The target is HAD hydrolase, family IA, variant 3: MSLKNKLAIFDLDGTLFDTKDVNYNAYQNAIRMAKIDVKIDYDDFCKLYNGKNYREFLPKVIPNISEEQLKKIHNFKKNIYQEYLDKAKKNELLFLMIEEIKEKFYISIVTNASKKNVEDILEKFSVKNLFDLLITQEDVENPKPSAEGFLKAMNYFNISKENTIIFEDSEIGIQAADKVEANYVKVYGYN

The starting design is a 63-residue minibinder: MKKVREITLEELRRAKSPDAQRIFARLKPLLQKNPDAPEEEKESFLEAIARIVPLLDEDEEEE

Here is the predicted structure of the unmutated complex.
Amino acid sequence: MSLKNKLAIFDLDGTLFDTKDVNYNAYQNAIRMAKIDVKIDYDDFCKLYNGKNYREFLPKVIPNISEEQLKKIHNFKKNIYQEYLDKAKKNELLFLMIEEIKEKFYISIVTNASKKNVEDILEKFSVKNLFDLLITQEDVENPKPSAEGFLKAMNYFNISKENTIIFEDSEIGIQAADKVEANYVKVYGYN
Amino acid sequence: MKKVREITLEELRRAKSPDAQRIFARLKPLLQKNPDAPEEEKESFLEAIARIVPLLDEDEEEE
């Protein structure tokens, strides 16, 4: 057991990877598979919805969506996500930085994405072994902008806010980081 | 409300601890590997370095 006293937490969508085209196509096809005749506006998806929890996003594009429809779309999207991974762009500089700091930092992901989809993309790019902990959609009751996920990671490693740095691209993620009062970096170029 | 520590690149070059100096020396050349990267991406990377290095120095500060 290595005792490290620093923690680096990374968001997935728009931070570690540009996933706009992956998630857009997966959701658009999941909606079609659920027999719902709705086309998501691509620009709206990229600006407003990528990286958000499906319960926050889907009702905004499918008015009066039922709980059954939500669950169907969610499950379809989870299962077909990996078919679109060739559309992802890896944040190469950030991953190179992770390689250099992992000797001194615990490395974690905290994301609104599902566990399956996180594992799918990490396996696709052969980077899963870099991460000491994955906190995903299934691990929290309250997704970002709640601080719950960040606090869960910090508590797991017993690392204080002063010794934690958070990498985020989104306003909801930065709001969560602000609530924790940890150090953070806004990531550009991948959202 | 945001609490963002503002750390210049000059402060990075003045890293005091062996860990901070070693990490800075390893990270700086990575920018050269991606000369065509968008300017925003390069600035995110510099910001990341600017946040990381002082955390390593804080372990060695004296009262």
């Amino acid at each position: 057991m290595s005792l490290k006293n620093k923690l680096a937490i990374f968001d997935l969508d728009g931070t570690l990877f540009d996933t706009k085209d992956v998630n857009y196509n997966a959701y658009q096809n999941a909606i079609r598979m659920a027999k719902i005749d709705v086309k998501i506006d691509y620009d709206d998806f990229c600006k407003l919805y990528n990286g958000k929890n499906y319960r926050e996003f889907l009702p905004k594009v499918i008015p009066n969506i039922s709980e059954e429809q939500l669950k169907k779309i969610h499950n379809f999207k989870k299962n077909i996500y990996q078919e679109y991974l060739d559309k992802a762009k890896k944040n190469e500089l950030l991953f190179l930085m992770i390689e250099e700091i992992k000797e001194k930092f615990y490395i974690s992901i905290v994301t609104n994405a599902s566990k399956k989809n996180v594992e799918d993309i990490l396996e696709k790019f052969s980077v899963k072994n870099l991460f000491d902990l994955l906190i995903t959609q299934e691990d929290v009751e309250n997704p970002k902008p709640s601080a719950e996920g960040f606090l869960k990671a910090m508590n797991y490693f017993n690392i204080s806010k002063e010794n934690t740095i958070i990498f985020e691209d989104s306003e909801i993620g930065i709001q969560a980081a602000d609530k924790v009062e940890a150090n953070y970096v806004k990531v550009y170029g991948y959202n | 409300m945001k609490k963002v520590r503002e750390i210049t690149l000059e402060e990075l070059r003045r890293a005091k601890s062996p860990d901070a100096q070693r990490i800075f020396a390893r990270l700086k050349p990575l920018l050269q590997k991606n000369p065509d990267a968008p300017e925003e991406e390069k600035e995110s990377f510099l910001e990341a370095i600017a946040r990381i290095v002082p955390l390593l120095d804080e372990d060695e500060e004296e009262e």

The target site has a hydrophobic core of helical residues L93, L96, M97 and I101, loop residue F105, and strand residues I165, F167 and V185. Polar groups such as E100, E103 and K104 border it, and binder helices 2 and 3 lie against it. Throughout, N5, K6 and all residues numbered above 63 are the target's, and the rest are the binder's. Every structure and effect on binding here is a computational judgment, not a measurement.

Design 1 makes L31V and A48E in the starting sequence, the first reference. L31 grazes L93, and A48 sits against M97 and F167. The pair is predicted to impair binding. No reliable pose emerges, plausibly because glutamate brings a charge into a hydrophobic patch.

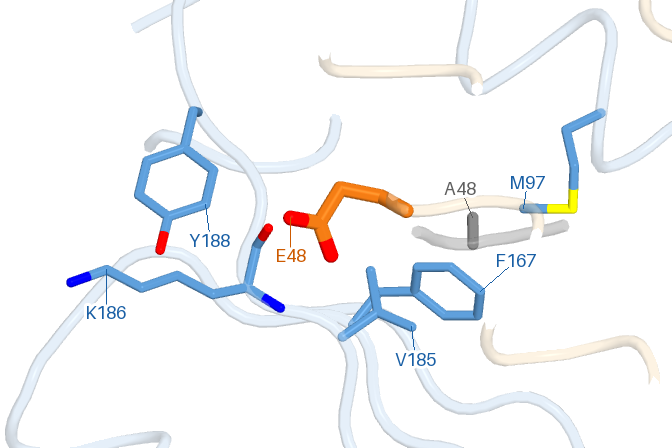
A48E near target M97 and F167, with the old side chain gray, the new one orange and target residues blue. Only one of the repeated predictions is pictured each time, with dashes for its possible hydrogen bonds; the text goes by what most predictions agree on, which may be fewer bonds.

Design 2 combines R5L, F45W and A48Q. Binder loop residue R5 has no stable partner, F45 touches L93, and A48 meets M97 and F167. Predicted binding is reduced, and the binder's placement is uncertain. Larger side chains at 45 and 48 may crowd helix 3 off the surface.

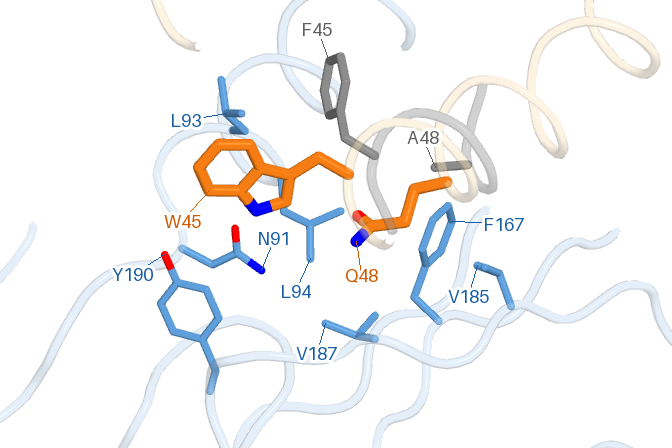
A48Q and F45W near target L93, F167 and V185.

Design 3 introduces L30V in helix 2 and E40G in helix 3. L30 rests on L93 and L96, and E40 on Y188. The result is a large predicted gain, and this becomes the reference. V30 keeps only L96, while G40 just brushes Y188 and G189. Elsewhere I23 reaches E103, A37 reaches L93 and E41 reaches N91, although R26 loses its salt bridge to E100. Less bulk may let the helices settle better, but neither change is tested alone.

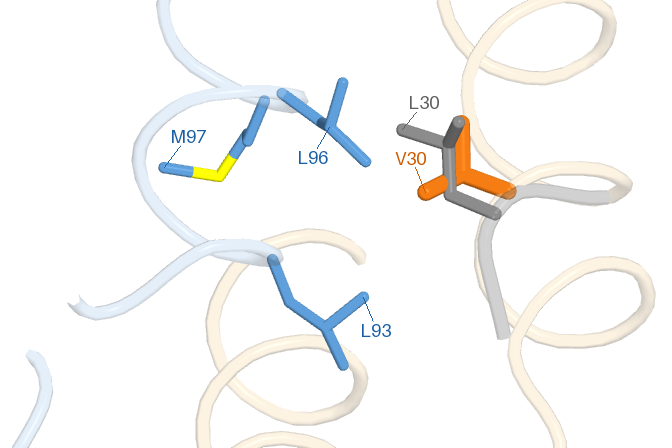
L30V beside target L93, L96 and M97.

Design 4 carries R22M and L55V. In helix 2, R22 forms a salt bridge with E103 near the like-charged K104; in helix 3, L55 contacts target K6, F105 and N163. This is a far poorer predicted binder, with no dependable pose. Losing the charge pair, shortening the leucine or both could be responsible.

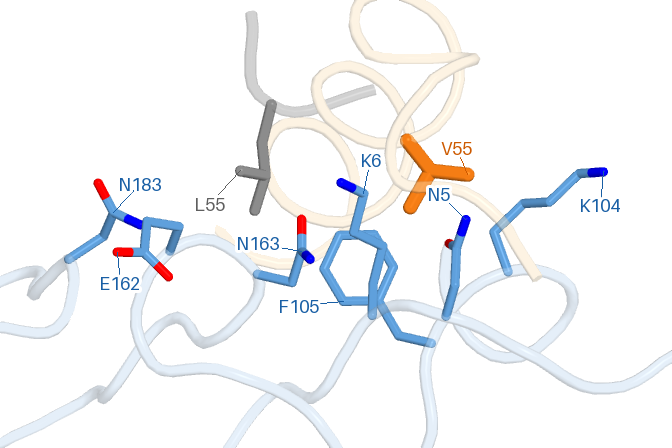
L55V laid onto the reference pose, near target K6, F105 and N163.

Design 5 alters neighbours in helix 3, R51H and I52M. R51 lies across I165 and V185 and hydrogen bonds to the Y184 backbone, while I52 nestles among M97, I101 and F105. Predicted binding falls sharply. Both new residues keep those hydrophobic partners, but the bond to Y184 disappears, as do the R26 salt bridge to E103 and the E41 bond to the E92 backbone. R26 regains E100. Arginine's reach or isoleucine's branched shape may matter here.

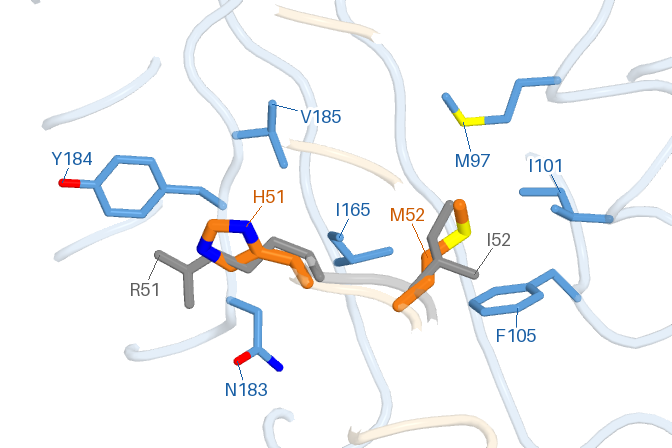
R51H and I52M against target M97, I101, I165 and Y184.

Design 6 brings D19Y, F45V and R51F. D19 in helix 2 pairs with K104, F45 covers L93 and M97, and R51 spans I165, Y184 and V185. A large predicted loss follows, and no pose is trustworthy. The new side chains cannot supply the salt bridge or backbone hydrogen bond, and valine offers less hydrophobic surface, so any of them could contribute.

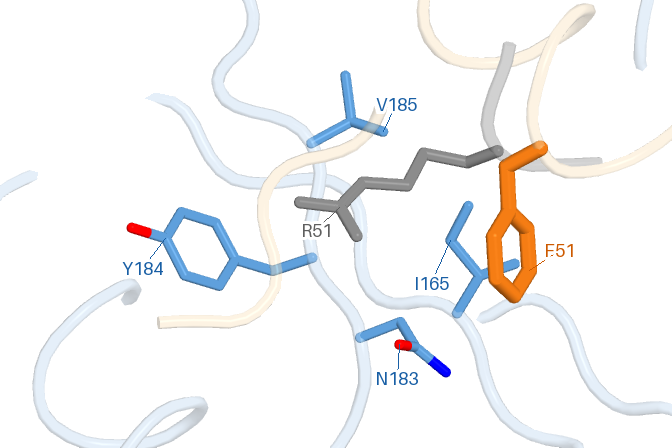
R51F beside target I165, Y184 and V185.

Design 7 makes A48E, I52V and L55M along helix 3. A48 faces M97 and F167; I52 meets M97, I101 and F105; L55 touches target K6, F105 and N163. Together they are predicted to impair binding severely, leaving the pose unresolved. As in design 1, a buried glutamate is a likely cause, though it is not isolated.

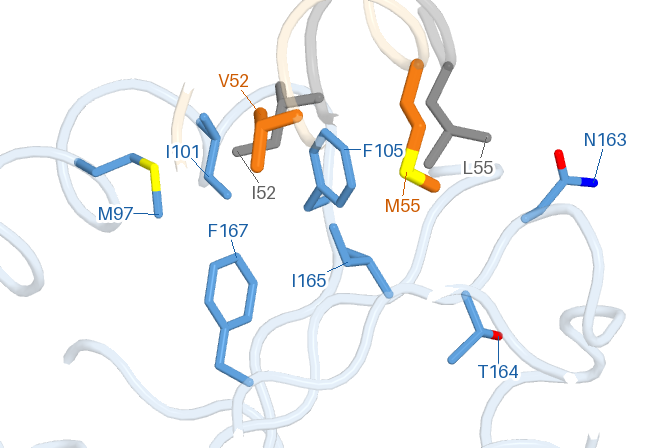
I52V and L55M near target M97, I101, F105 and N163.

Design 8 pairs M1K with E41F. M1 makes no lasting contact. E41, in helix 3, touches N91, L93 and Y190, and hydrogen bonds to Y190 and the backbone of E92 and L93. Predicted binding is greatly reduced, with no clear placement. E41F is the likelier cause, since phenylalanine adds bulk and cannot make those bonds.

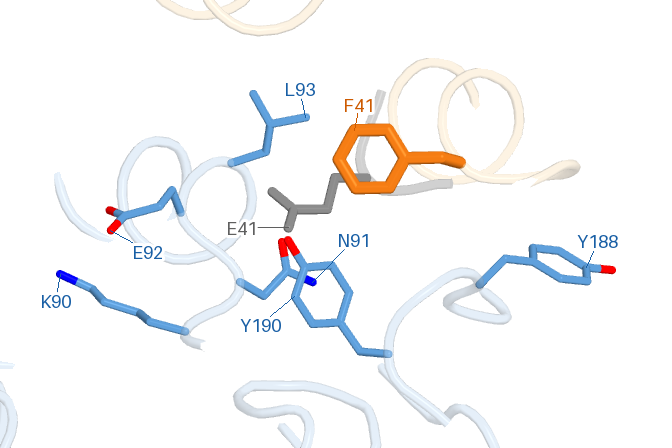
E41F among target N91, E92, L93 and Y190.

Design 9 has R22H and D59L. R22 pairs with E103, while loop residue D59 hydrogen bonds to target N5 and forms a salt bridge with target K6. Predicted binding is about unchanged, so the reference stays. H22 hydrogen bonds to E103, L59 only skims its neighbours, and R26 regains E100. The original salt bridges appear dispensable or compensated.

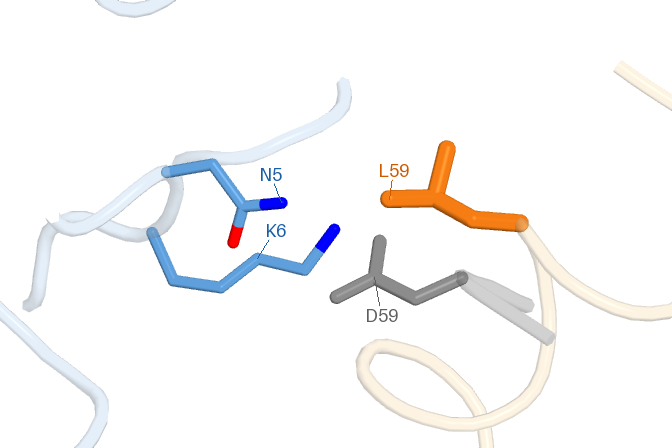
D59L beside target N5 and K6.

Design 10 groups E41F, E43V and S44W in helix 3. E41 bonds to E92, L93 and Y190, E43 grazes Y188, and S44 touches V187 and bonds to the Y188 backbone. It is a much poorer predicted binder and lacks a reliable pose. The aromatic rings probably crowd the target loops while removing hydrogen bonds.

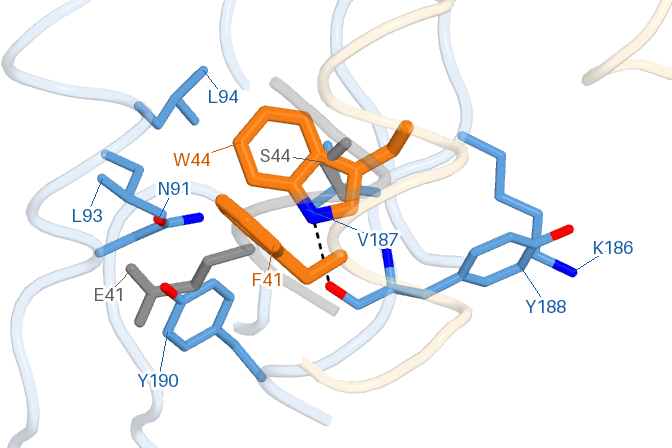
S44W and E41F near target N91, V187, Y188 and Y190.

Design 11 makes S44V and A48G. S44 contacts V187 and the Y188 backbone, and A48 contacts M97 and F167. The pair is predicted to improve binding and is carried into the reference. V44 lies against V187 and Y188, while G48 only brushes M97, F167 and V185. E43 gains a hydrogen bond to Y188 as E41 loses its bond to Y190. Added hydrophobic contact at 44 or extra room at 48 may explain the gain.

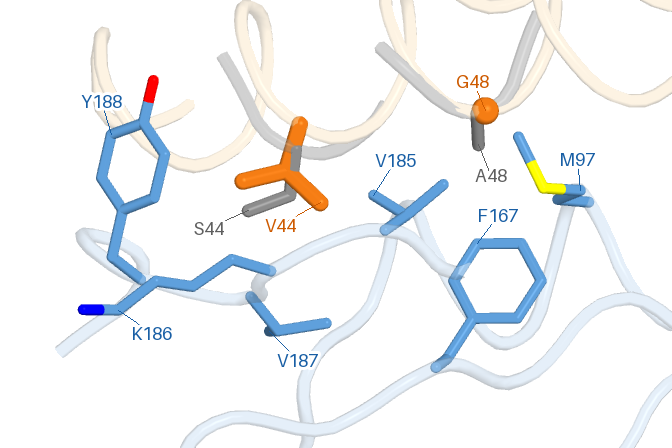
S44V and A48G facing target M97, F167, V187 and Y188.

Design 12 combines P29A, E41H and V44T. P29 in helix 2 has no regular target partner; E41 touches N91, L93 and Y190 and bonds to the L93 backbone; V44 meets V187 and Y188. Predicted binding is improved, making this the reference. H41 hydrogen bonds to N91 and contacts L93, G189 and Y190. T44 keeps V187 and restores the Y188 backbone bond, though E43 loses its bond to Y188. I52 now reaches I165, and V30 reaches E100. Side chains that both pack and hydrogen bond may suit these loops, and removing proline could steady helix 2.

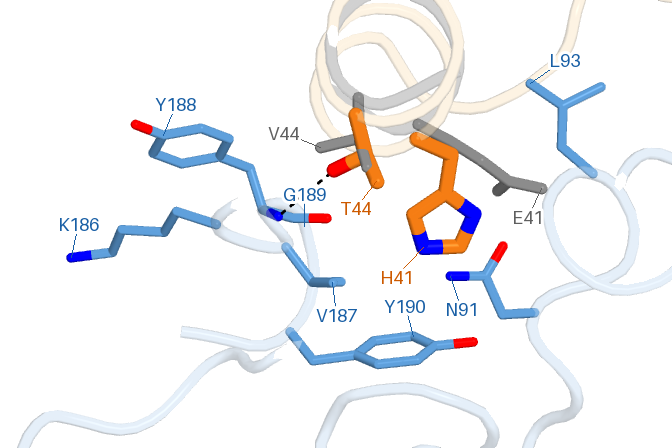
E41H and V44T near target N91, V187, Y188 and Y190.

Design 13 carries K28M and L55M. K28 in helix 2 makes no consistent contact, and L55 sits among target K6, F105, N163 and I165. There is no clear predicted gain or loss, and neither change is kept. M55 extends to T164 and N183, but R51 loses its Y184 bond and I52 loses I165, perhaps an even trade.

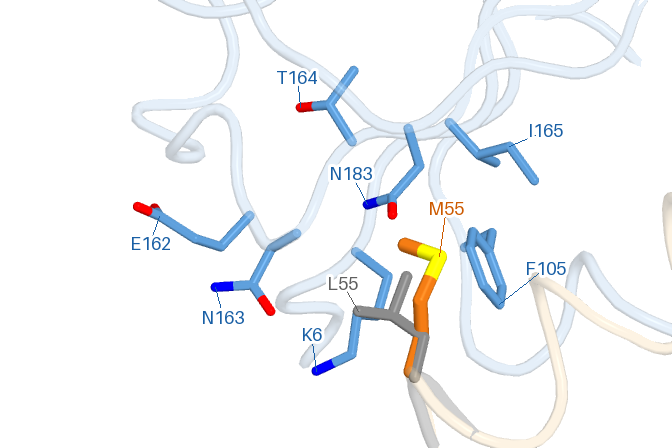
L55M among target K6, F105, T164 and N183.

Design 14 makes E6T, T44V and L55M. Binder loop residue E6 has no steady partner, T44 holds V187 and the Y188 backbone, and L55 occupies its pocket by F105. Predicted binding stays about level, and the reference stands. V44 leans on V187 and Y188, and M55 adds T164 and a backbone bond to target K6. Lost contacts of H41 with L93, R51 with Y184 and I52 with I165 may offset this.

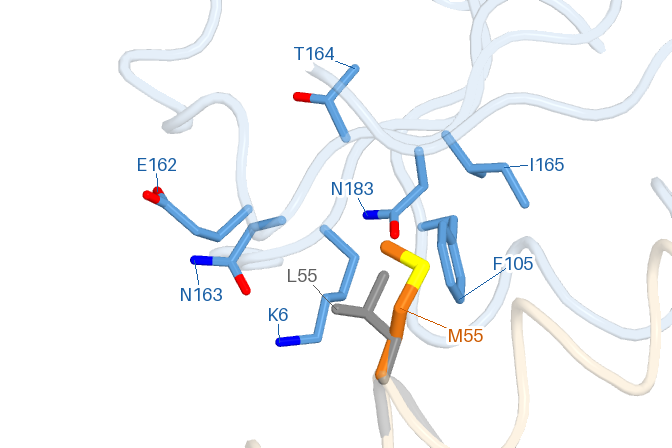
L55M near target K6, F105, N163 and I165.

Design 15 pairs H41L with T44V. H41 bonds to N91 and touches L93, G189 and Y190, while T44 meets V187 and Y188. This is a comparable predicted binder and is not adopted. L41 retains only N91 and G189, and V44 contacts V187 and Y188. A37 returns to L93 and E43 bonds to Y188, possibly compensating. A side-chain hydrogen bond at 41 therefore seems optional.

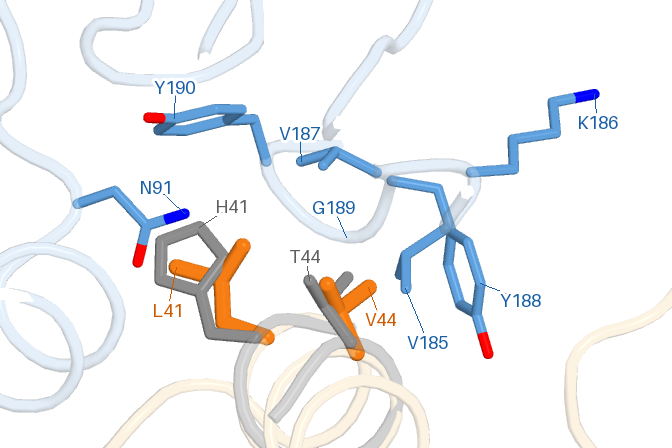
H41L and T44V beside target N91, V187, Y188 and G189.

Design 16 introduces K33A and L55M. K33 in helix 2 has no persistent contact, and L55 touches target K6, F105, N163 and I165. Predicted binding is essentially unchanged, and the reference remains. M55 again gains T164 while R51 loses Y184 and I52 loses I165, suggesting the same trade.

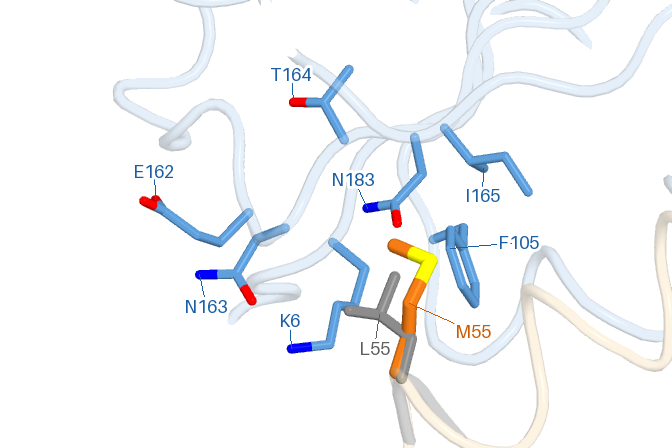
L55M against target K6, F105, T164 and I165.

Design 17 makes only T44V and L55M, at the V187 and Y188 contact and in the pocket by F105. The predicted effect is neutral, so neither is carried forward. V44 gives up the backbone bond, E43 bonds to Y188, and M55 adds T164, while H41 loses L93 and I52 loses I165. Contacts seem to be redistributed without net benefit.

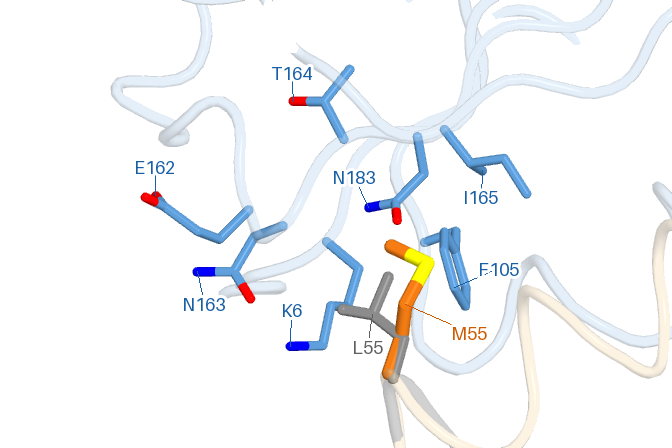
L55M beside target F105, N163, T164 and I165.

The best overall is design 12, a far better predicted binder than the start, with a confidently modelled interface. It carries P29A, L30V, E40G, E41H, S44T and A48G: MKKVREITLEELRRAKSPDAQRIFARLKAVLQKNPDAPEGHKETFLEGIARIVPLLDEDEEEE

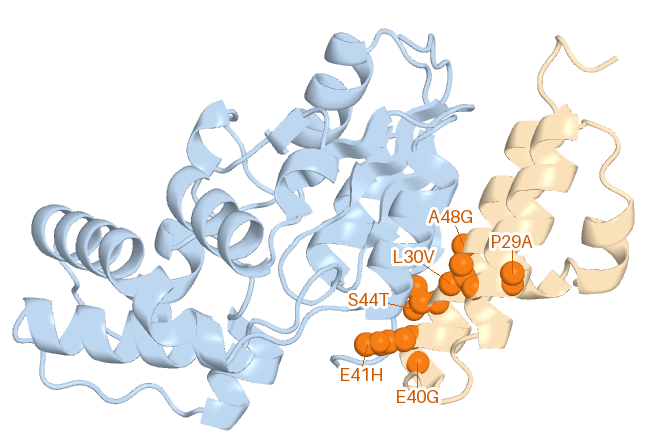
The final complex, with the target pale blue, the binder pale orange and side chains that differ from the start as orange spheres.

The predictions favor a hydrophobic binder face of L27, F45, I52, L55 and L56 over target L93, M97, I101, F105 and I165, with R51 reaching across to V185. Methionine is tolerated at 55. At the rim, D19, R22 and R26 complement target K104, E103 and E100, although histidine at 22 and leucine at 59 are accepted together.

They also favor compact residues at 30, 40 and 48, threonine or valine at 44, and histidine at 41, where leucine serves about as well alongside V44. Changes to avoid are glutamate or glutamine at 48, phenylalanine at 41, tryptophan at 44, valine at 55, and the replacements tried at 45, 51 and 52. Each was made alongside other changes, so its individual effect remains an inference.